Editing a nanobody against a Stenotrophomonas DUF2384 protein

The starting design is a nanobody seated against a mostly helical surface of a DUF2384 domain-containing protein from Stenotrophomonas. None of these binders has been made or assayed, so all structures and outcomes are predictions.

Target sequence: MHESERNQPDDLEEGGIRIFQRIAEAWSLGKDEQRQMLALPELPQTADDAQWLIDDLVLMRIGYIISIYRMLHTIFRSPQQANSWIRRKNAAAMFGGEPAIKLMCTGDIEILEAVRNHLDAQMR

Starting nanobody: QVQLQESGGGLEQPGGSLRLSCATSGVIISSAFTGWYRQAPGKQRELVATFSRRGKKDYADFVEGRFTISRDNAKNTVYLQMNGLRPEDTAVYYCHAVSFRGEFYDPDSYWGQGTQVTVSS

This is the structural model for those sequences.
Amino acid sequence: MHESERNQPDDLEEGGIRIFQRIAEAWSLGKDEQRQMLALPELPQTADDAQWLIDDLVLMRIGYIISIYRMLHTIFRSPQQANSWIRRKNAAAMFGGEPAIKLMCTGDIEILEAVRNHLDAQMR
Amino acid sequence: QVQLQESGGGLEQPGGSLRLSCATSGVIISSAFTGWYRQAPGKQRELVATFSRRGKKDYADFVEGRFTISRDNAKNTVYLQMNGLRPEDTAVYYCHAVSFRGEFYDPDSYWGQGTQVTVSS
């Protein structure tokens, strides 16, 4: 059993998907919403799946999603407020009165980056 | 400080060739995800080709085997060889590099200023 040997150069994909899964639970994302955010037809079920399914484009999506999660928990003191943000209607210009999850579930990397940058600007 | 500088664009006739170069500094391209994007006037920026951290090359369907991405790790430079040019390839071409060494998985995404490719009819 070699799962304890995670000190390899390509642990980013395995670690990233594990963190994404915890975020998905915190945001109550359904399986379809998870696939849409990552632009994946199927989600990895094992660590070996992550090595083959998580290419650099998917890793970018994961990275922006992790950053969004962390920024929300910096901006909002309440975990409930932080975790509900993506489903609340948002009047900011880029969201047009729609919840952020609608844009994030397009799976467009530039949109995920834009959401990250939007939150970063609120943190200064 | 990261810089990406594209060169090699210009005016060509249909069927001609161009080689785009992207000289990089401040990022080690042998361990970065790199690629080329293009944007024509009034259109959204679109992916042309990528060179993964693991060395895999991928191309958009419209490339149809006409372009080849490559990199020279010693020169820290990424290339796009463009053959069989068509008028619809007319666009500004951007070099893109992503480092995953940022804290907490945050991607460090860098773009060049772009180089114009024009294919006359």

Numbering runs sequentially along each chain and follows no antibody scheme. In the binder's CDR3 loop, V98, F100 and P107 gather around target M60, joined by F33 from CDR1, while Y105 lies across target L12, G15, G16, I19 and I66. In CDR2, R53 and R54 form salt bridges with target E13, and R53 also pairs with target D56. Framework R45 pairs with target E110.

Round 1 tries F104Y in CDR3, and predicted binding is essentially unchanged. Either ring only grazes target I66 and R70, and the added hydroxyl finds no steady partner. The starting design remains the running best.

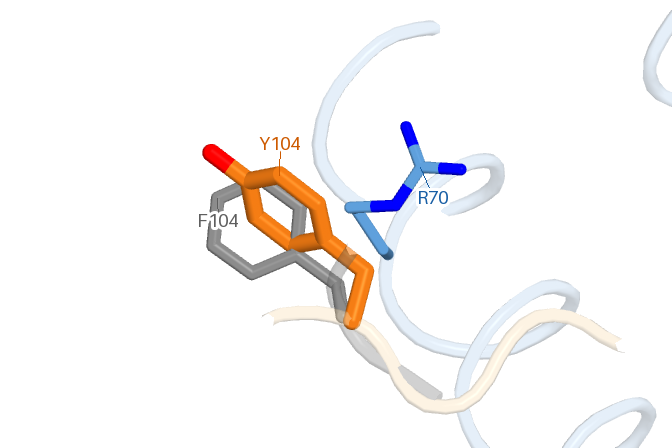
F104Y near target R70, with the old side chain gray, the new one orange and the target's residues blue. Only one of the repeated predictions is pictured each time, with dashes for its possible hydrogen bonds; some don't hold up in repeat predictions, and the text doesn't count them.

Round 2 tries S109R in CDR3, which is predicted to boost binding. Serine scarcely reaches target Y64 and E113, whereas arginine rests against target M60 and forms salt bridges with E110 and E113. Its long chain and charged tip seem suited to a nonpolar patch bordered by acids. The edit is carried forward.

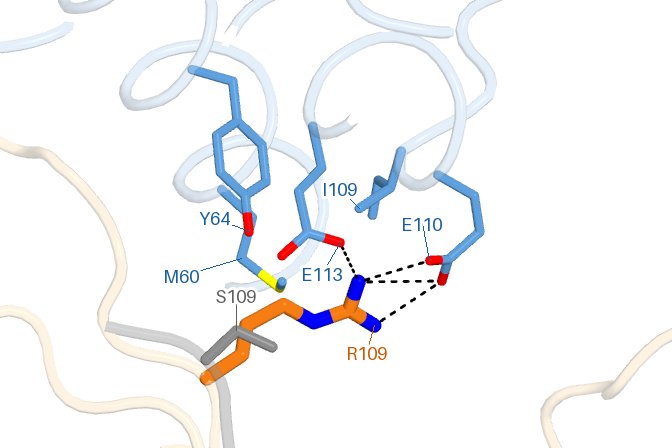
S109R with target M60, Y64, E110 and E113.

In round 3, P107F leaves predicted binding about the same. Phenylalanine covers target M60, G63 and Y64 as proline does, while binder D106 loses its hydrogen bond to target S67 and salt bridge to R116. The running best keeps proline.

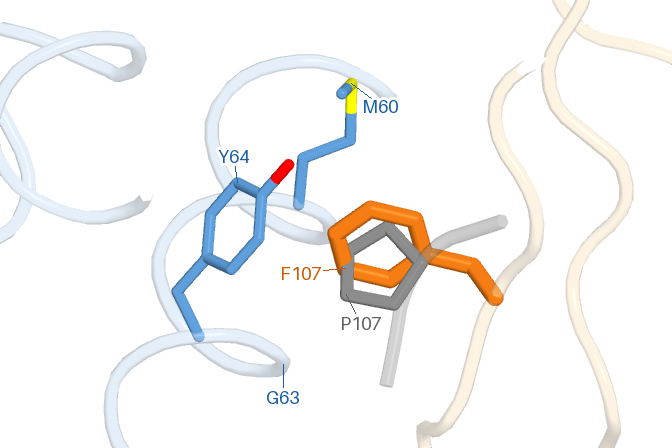
P107F with target M60, G63 and Y64.

Round 4 combines F33L/E103P/Y105G/P107F, and the modelled interface improves. Leucine keeps contact with target D56 but releases L57 and M60. Glutamate 103 grazes target R70, whereas proline brushes L12, G15, G16 and I19. Glycine gives up the tyrosine's packing and its hydrogen bond to the backbone of target G16, and F107 covers the same patch as proline.

Elsewhere, binder Y37 gains a hydrogen bond to target E110, and binder K56 pairs with target D55, although binder D58 also approaches that acid. Binder D106 again loses its two links, and F104 stops packing against target R70. Glycine and proline may reshape CDR3 usefully, but no single edit can be credited. All four enter the running best.

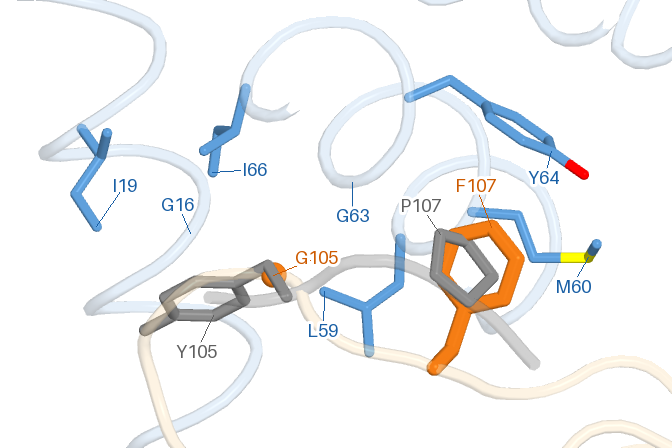
Y105G and P107F with target G16, I19, M60, G63, Y64 and I66.

Round 5 tries F104N, with little change in predicted binding. Asparagine loses the ring's contact with target I19 but keeps the hydrogen bond to target R70, which comes from the binder's backbone. The edit is not kept.

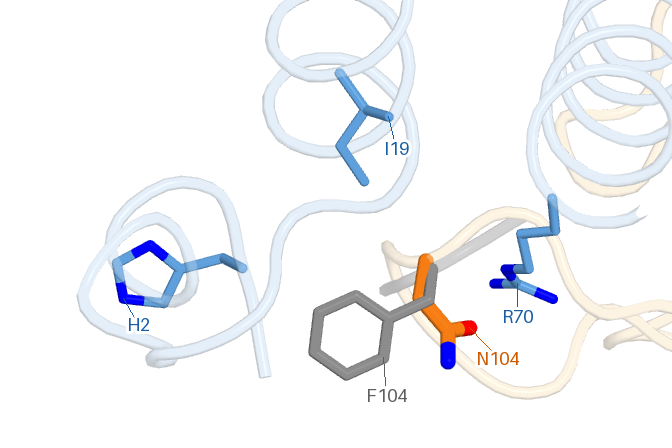
F104N with target H2, I19 and R70.

In round 6, R109S is predicted to destabilize the complex greatly. Serine makes no steady contact, forfeiting arginine's packing against target M60, hydrogen bond to Y64 and salt bridges to E110 and E113. Binder Y37 and K56 also lose their partners, though binder T50 now meets target L57. This reversal isolates the value of R109, which stays.

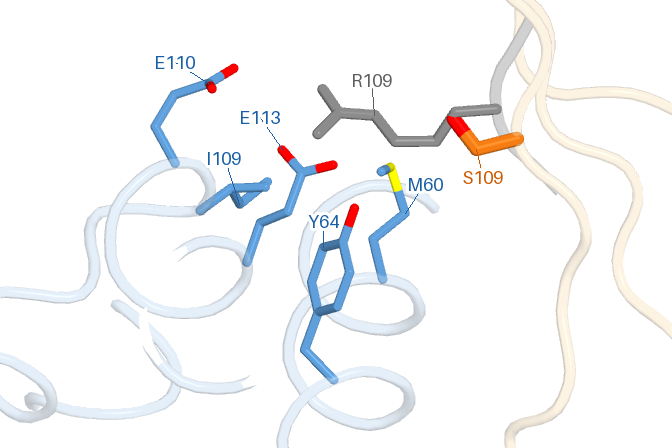
R109S with target M60, Y64, E110 and E113.

Round 7 tries F104M, which is computed to be roughly neutral. Methionine preserves the contact with target I19, but the backbone hydrogen bond to R70 disappears. With tyrosine and asparagine also making little difference, position 104 appears tolerant. Phenylalanine stays.

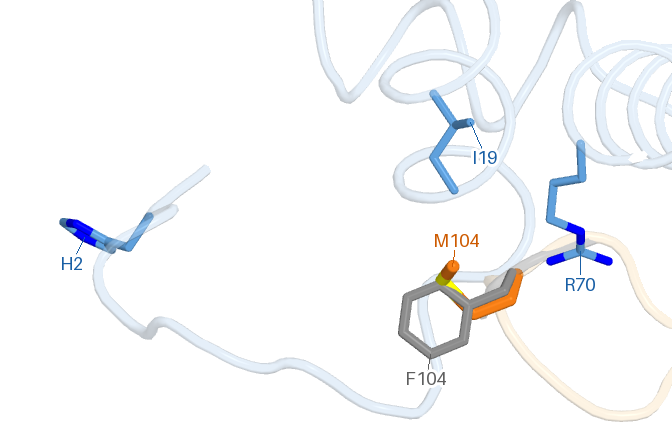
F104M with target H2, I19 and R70.

Round 8 combines S31D/L33F/F107P/R109S, and predicted binding is sharply reduced. Position 31 has no steady contact either way. F33 regains target L57 and M60, P107 holds the same patch, and binder D106 recovers target S67 and R116. However, the contacts of R109 vanish, along with the links from binder Y37 and K56. Given round 6, losing arginine could suffice to explain the drop. None of these edits is kept.

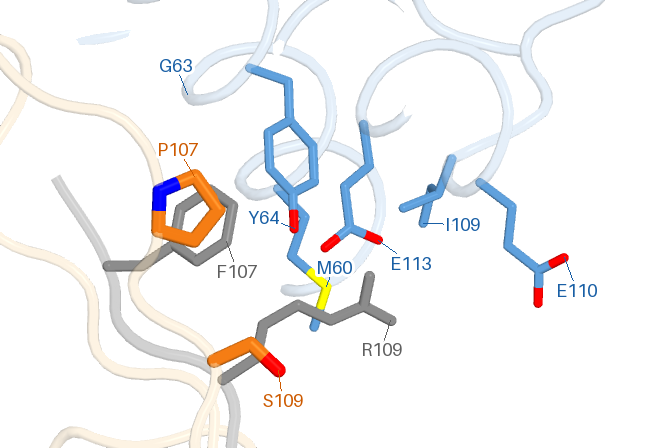
F107P and R109S with target M60, G63, Y64, E110 and E113.

In round 9, L33Y is computed to be unfavorable. Tyrosine reaches beyond target D56 to L57 and M60, yet binder Y37 loses target E110, and binder K56 and D58 part from target D55. The larger ring may alter the seating at the expense of polar links, so broader packing need not be a gain. Leucine stays.

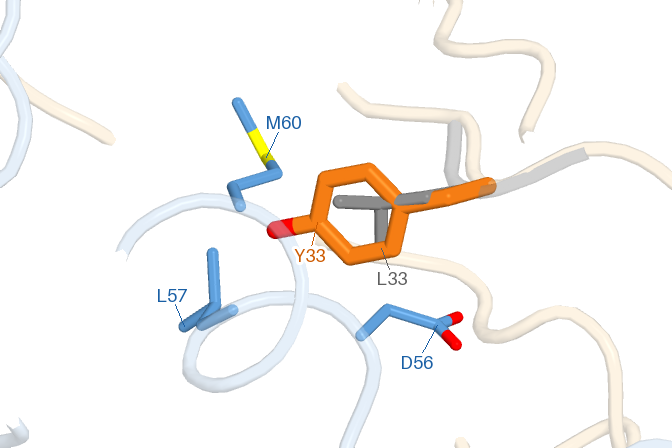
L33Y with target D56, L57 and M60.

Round 10 combines L33Y/F104I/G105M/R109Y, and the modelled interface deteriorates markedly. Y33 again spreads onto target L57 and M60, I104 packs against target R70 instead of I19, and M105 fills much of the former Y105 site. Y109 packs against target M60 and Y64 and hydrogen-bonds to their backbone, but cannot form salt bridges. Binder R54 also loses target Q51. The new packing probably cannot repay the lost charge, though the edits are not separated. The running best stands.

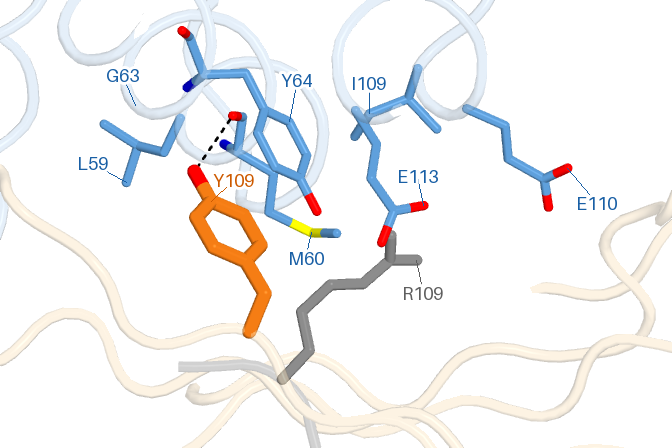
R109Y with target M60, Y64, E110 and E113.

Round 11 tries F100R, which is predicted to diminish binding severely. Phenylalanine lies against target D56, L59 and M60. Arginine leaves these for target L12, and binder R54 loses a hydrogen bond to target Q51. This largely nonpolar site apparently suits a ring better than a charge, so F100 stays.

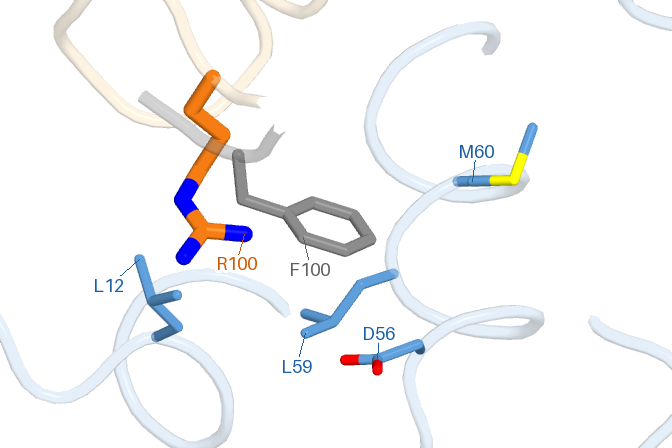
F100R with target L12, D56, L59 and M60.

In round 12, L33I/P103E/D106E/F107N is computed to be strongly unfavorable. I33 still meets target D56, E103 only grazes target L12, and E106 keeps aspartate's salt bridge to target R70 while adding packing. N107 hydrogen-bonds to the backbone of target M60 but packs only against Y64. The binder shifts, and its R53 and R54 lose some contacts. Reduced nonpolar cover at 107 is one plausible cause among several. The set is dropped.

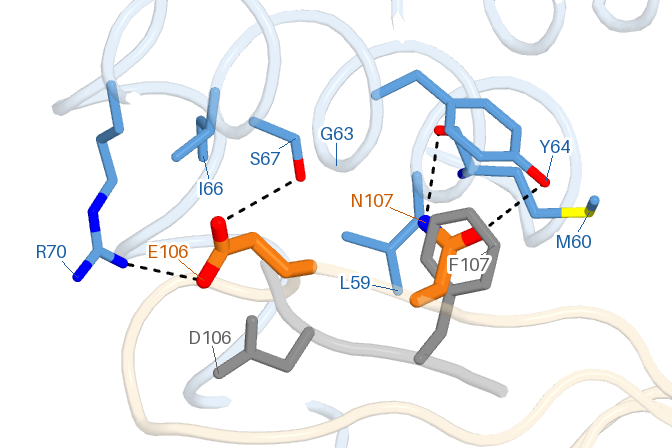
F107N and D106E with target M60, Y64, I66, S67 and R70.

Round 13 combines L33G/V98P/P103I/R109N, and predicted binding is greatly reduced. The variant cannot be placed reliably on the target, so its contacts are unknown. It replaces V98 and R109, which both touch target M60, and L33, which touches target D56, but the cause remains uncertain. Nothing is carried forward.

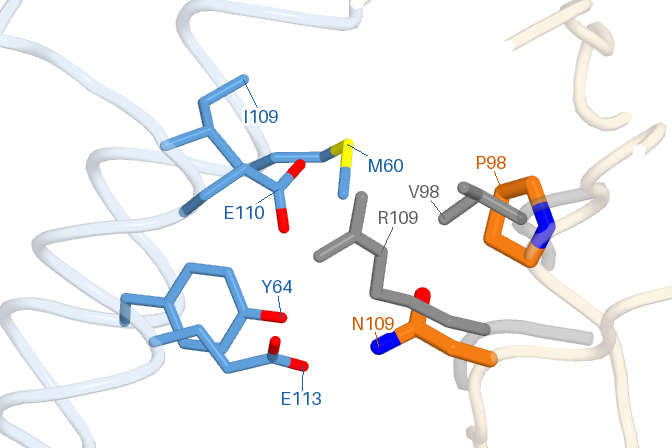
R109N and V98P, laid onto the earlier design's pose, with target M60, Y64, E110 and E113.

Round 14 tries G102N in CDR3, which is predicted to stabilize the complex. Asparagine, like glycine, only skims target L12, but neighboring binder P103 gains a backbone-to-backbone hydrogen bond with target G16. The benefit is probably indirect, through the shape of the loop. This variant becomes the running best.

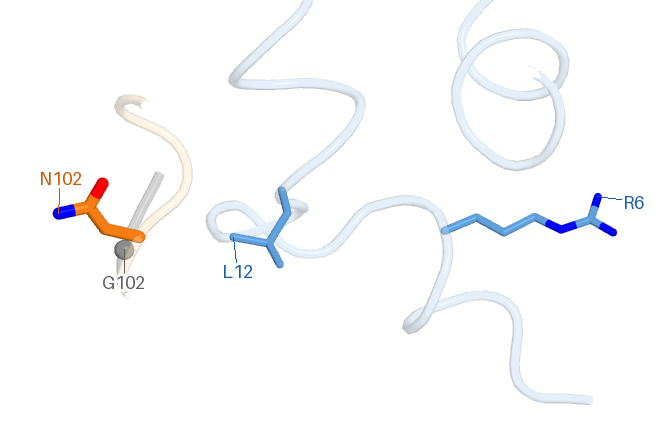
G102N with target R6 and L12.

In round 15, S52R/N102K/P103I/R109K is predicted to diminish binding substantially. In CDR2, S52 hardly meets target D56, whereas R52 pairs with target D55 and packs against L57. K102 still skims target L12, but I103 loses proline's packing and backbone bond. K109 retains only the salt bridge to target E113, suggesting that lysine cannot match arginine's branched hydrogen-bonding tip, although its effect is not isolated. The running best is retained.

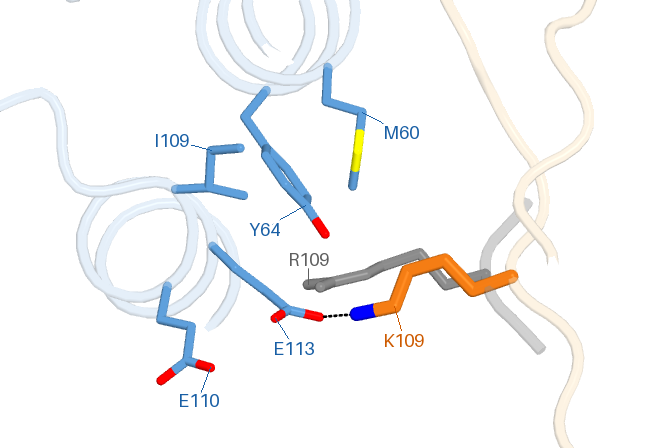
R109K with target M60, Y64, E110 and E113.

Round 16 tries F107W, and the modelled interface deteriorates sharply. Tryptophan covers target M60, G63 and Y64 as before, and binder L33 gains target M60. However, binder F100 loses target L12, and P103 loses its bond to target G16. The bulkier ring may displace the rest of CDR3, and phenylalanine stays.

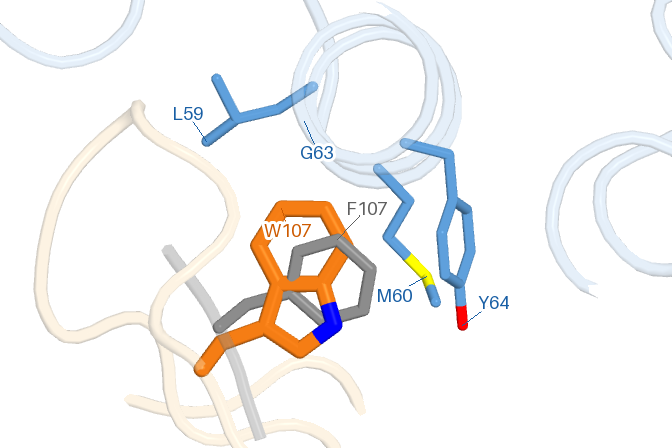
F107W with target L59, M60, G63 and Y64.

The best design overall comes from round 14. It carries F33L/G102N/E103P/Y105G/P107F/S109R and is predicted to bind far better than the start, with a confidently modelled interface.

Final nanobody: QVQLQESGGGLEQPGGSLRLSCATSGVIISSALTGWYRQAPGKQRELVATFSRRGKKDYADFVEGRFTISRDNAKNTVYLQMNGLRPEDTAVYYCHAVSFRNPFGDFDRYWGQGTQVTVSS

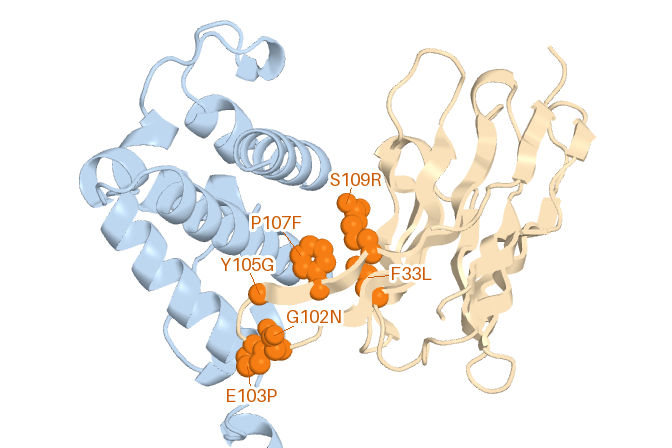
The final complex, with the target pale blue, the binder pale orange and side chains that differ from the start as orange spheres.

For this target, the predictions favor nonpolar cover over its M60 patch, supplied by binder V98, F100 and F107, with positive charges facing the surrounding acids. Arginine at binder position 109 serves both needs, touching target M60 while pairing with E110 and E113. Binder Y37, R45, R53, R54 and K56 supply further polar links, though none is edited here. The predictions also favor N102 in a loop containing P103 and G105, whose backbone meets target G16, and leucine over tyrosine at 33, while position 104 accepts varied side chains. They argue against replacing R109, putting arginine at 100, enlarging 107 to tryptophan, or adding packing at the cost of established polar contacts.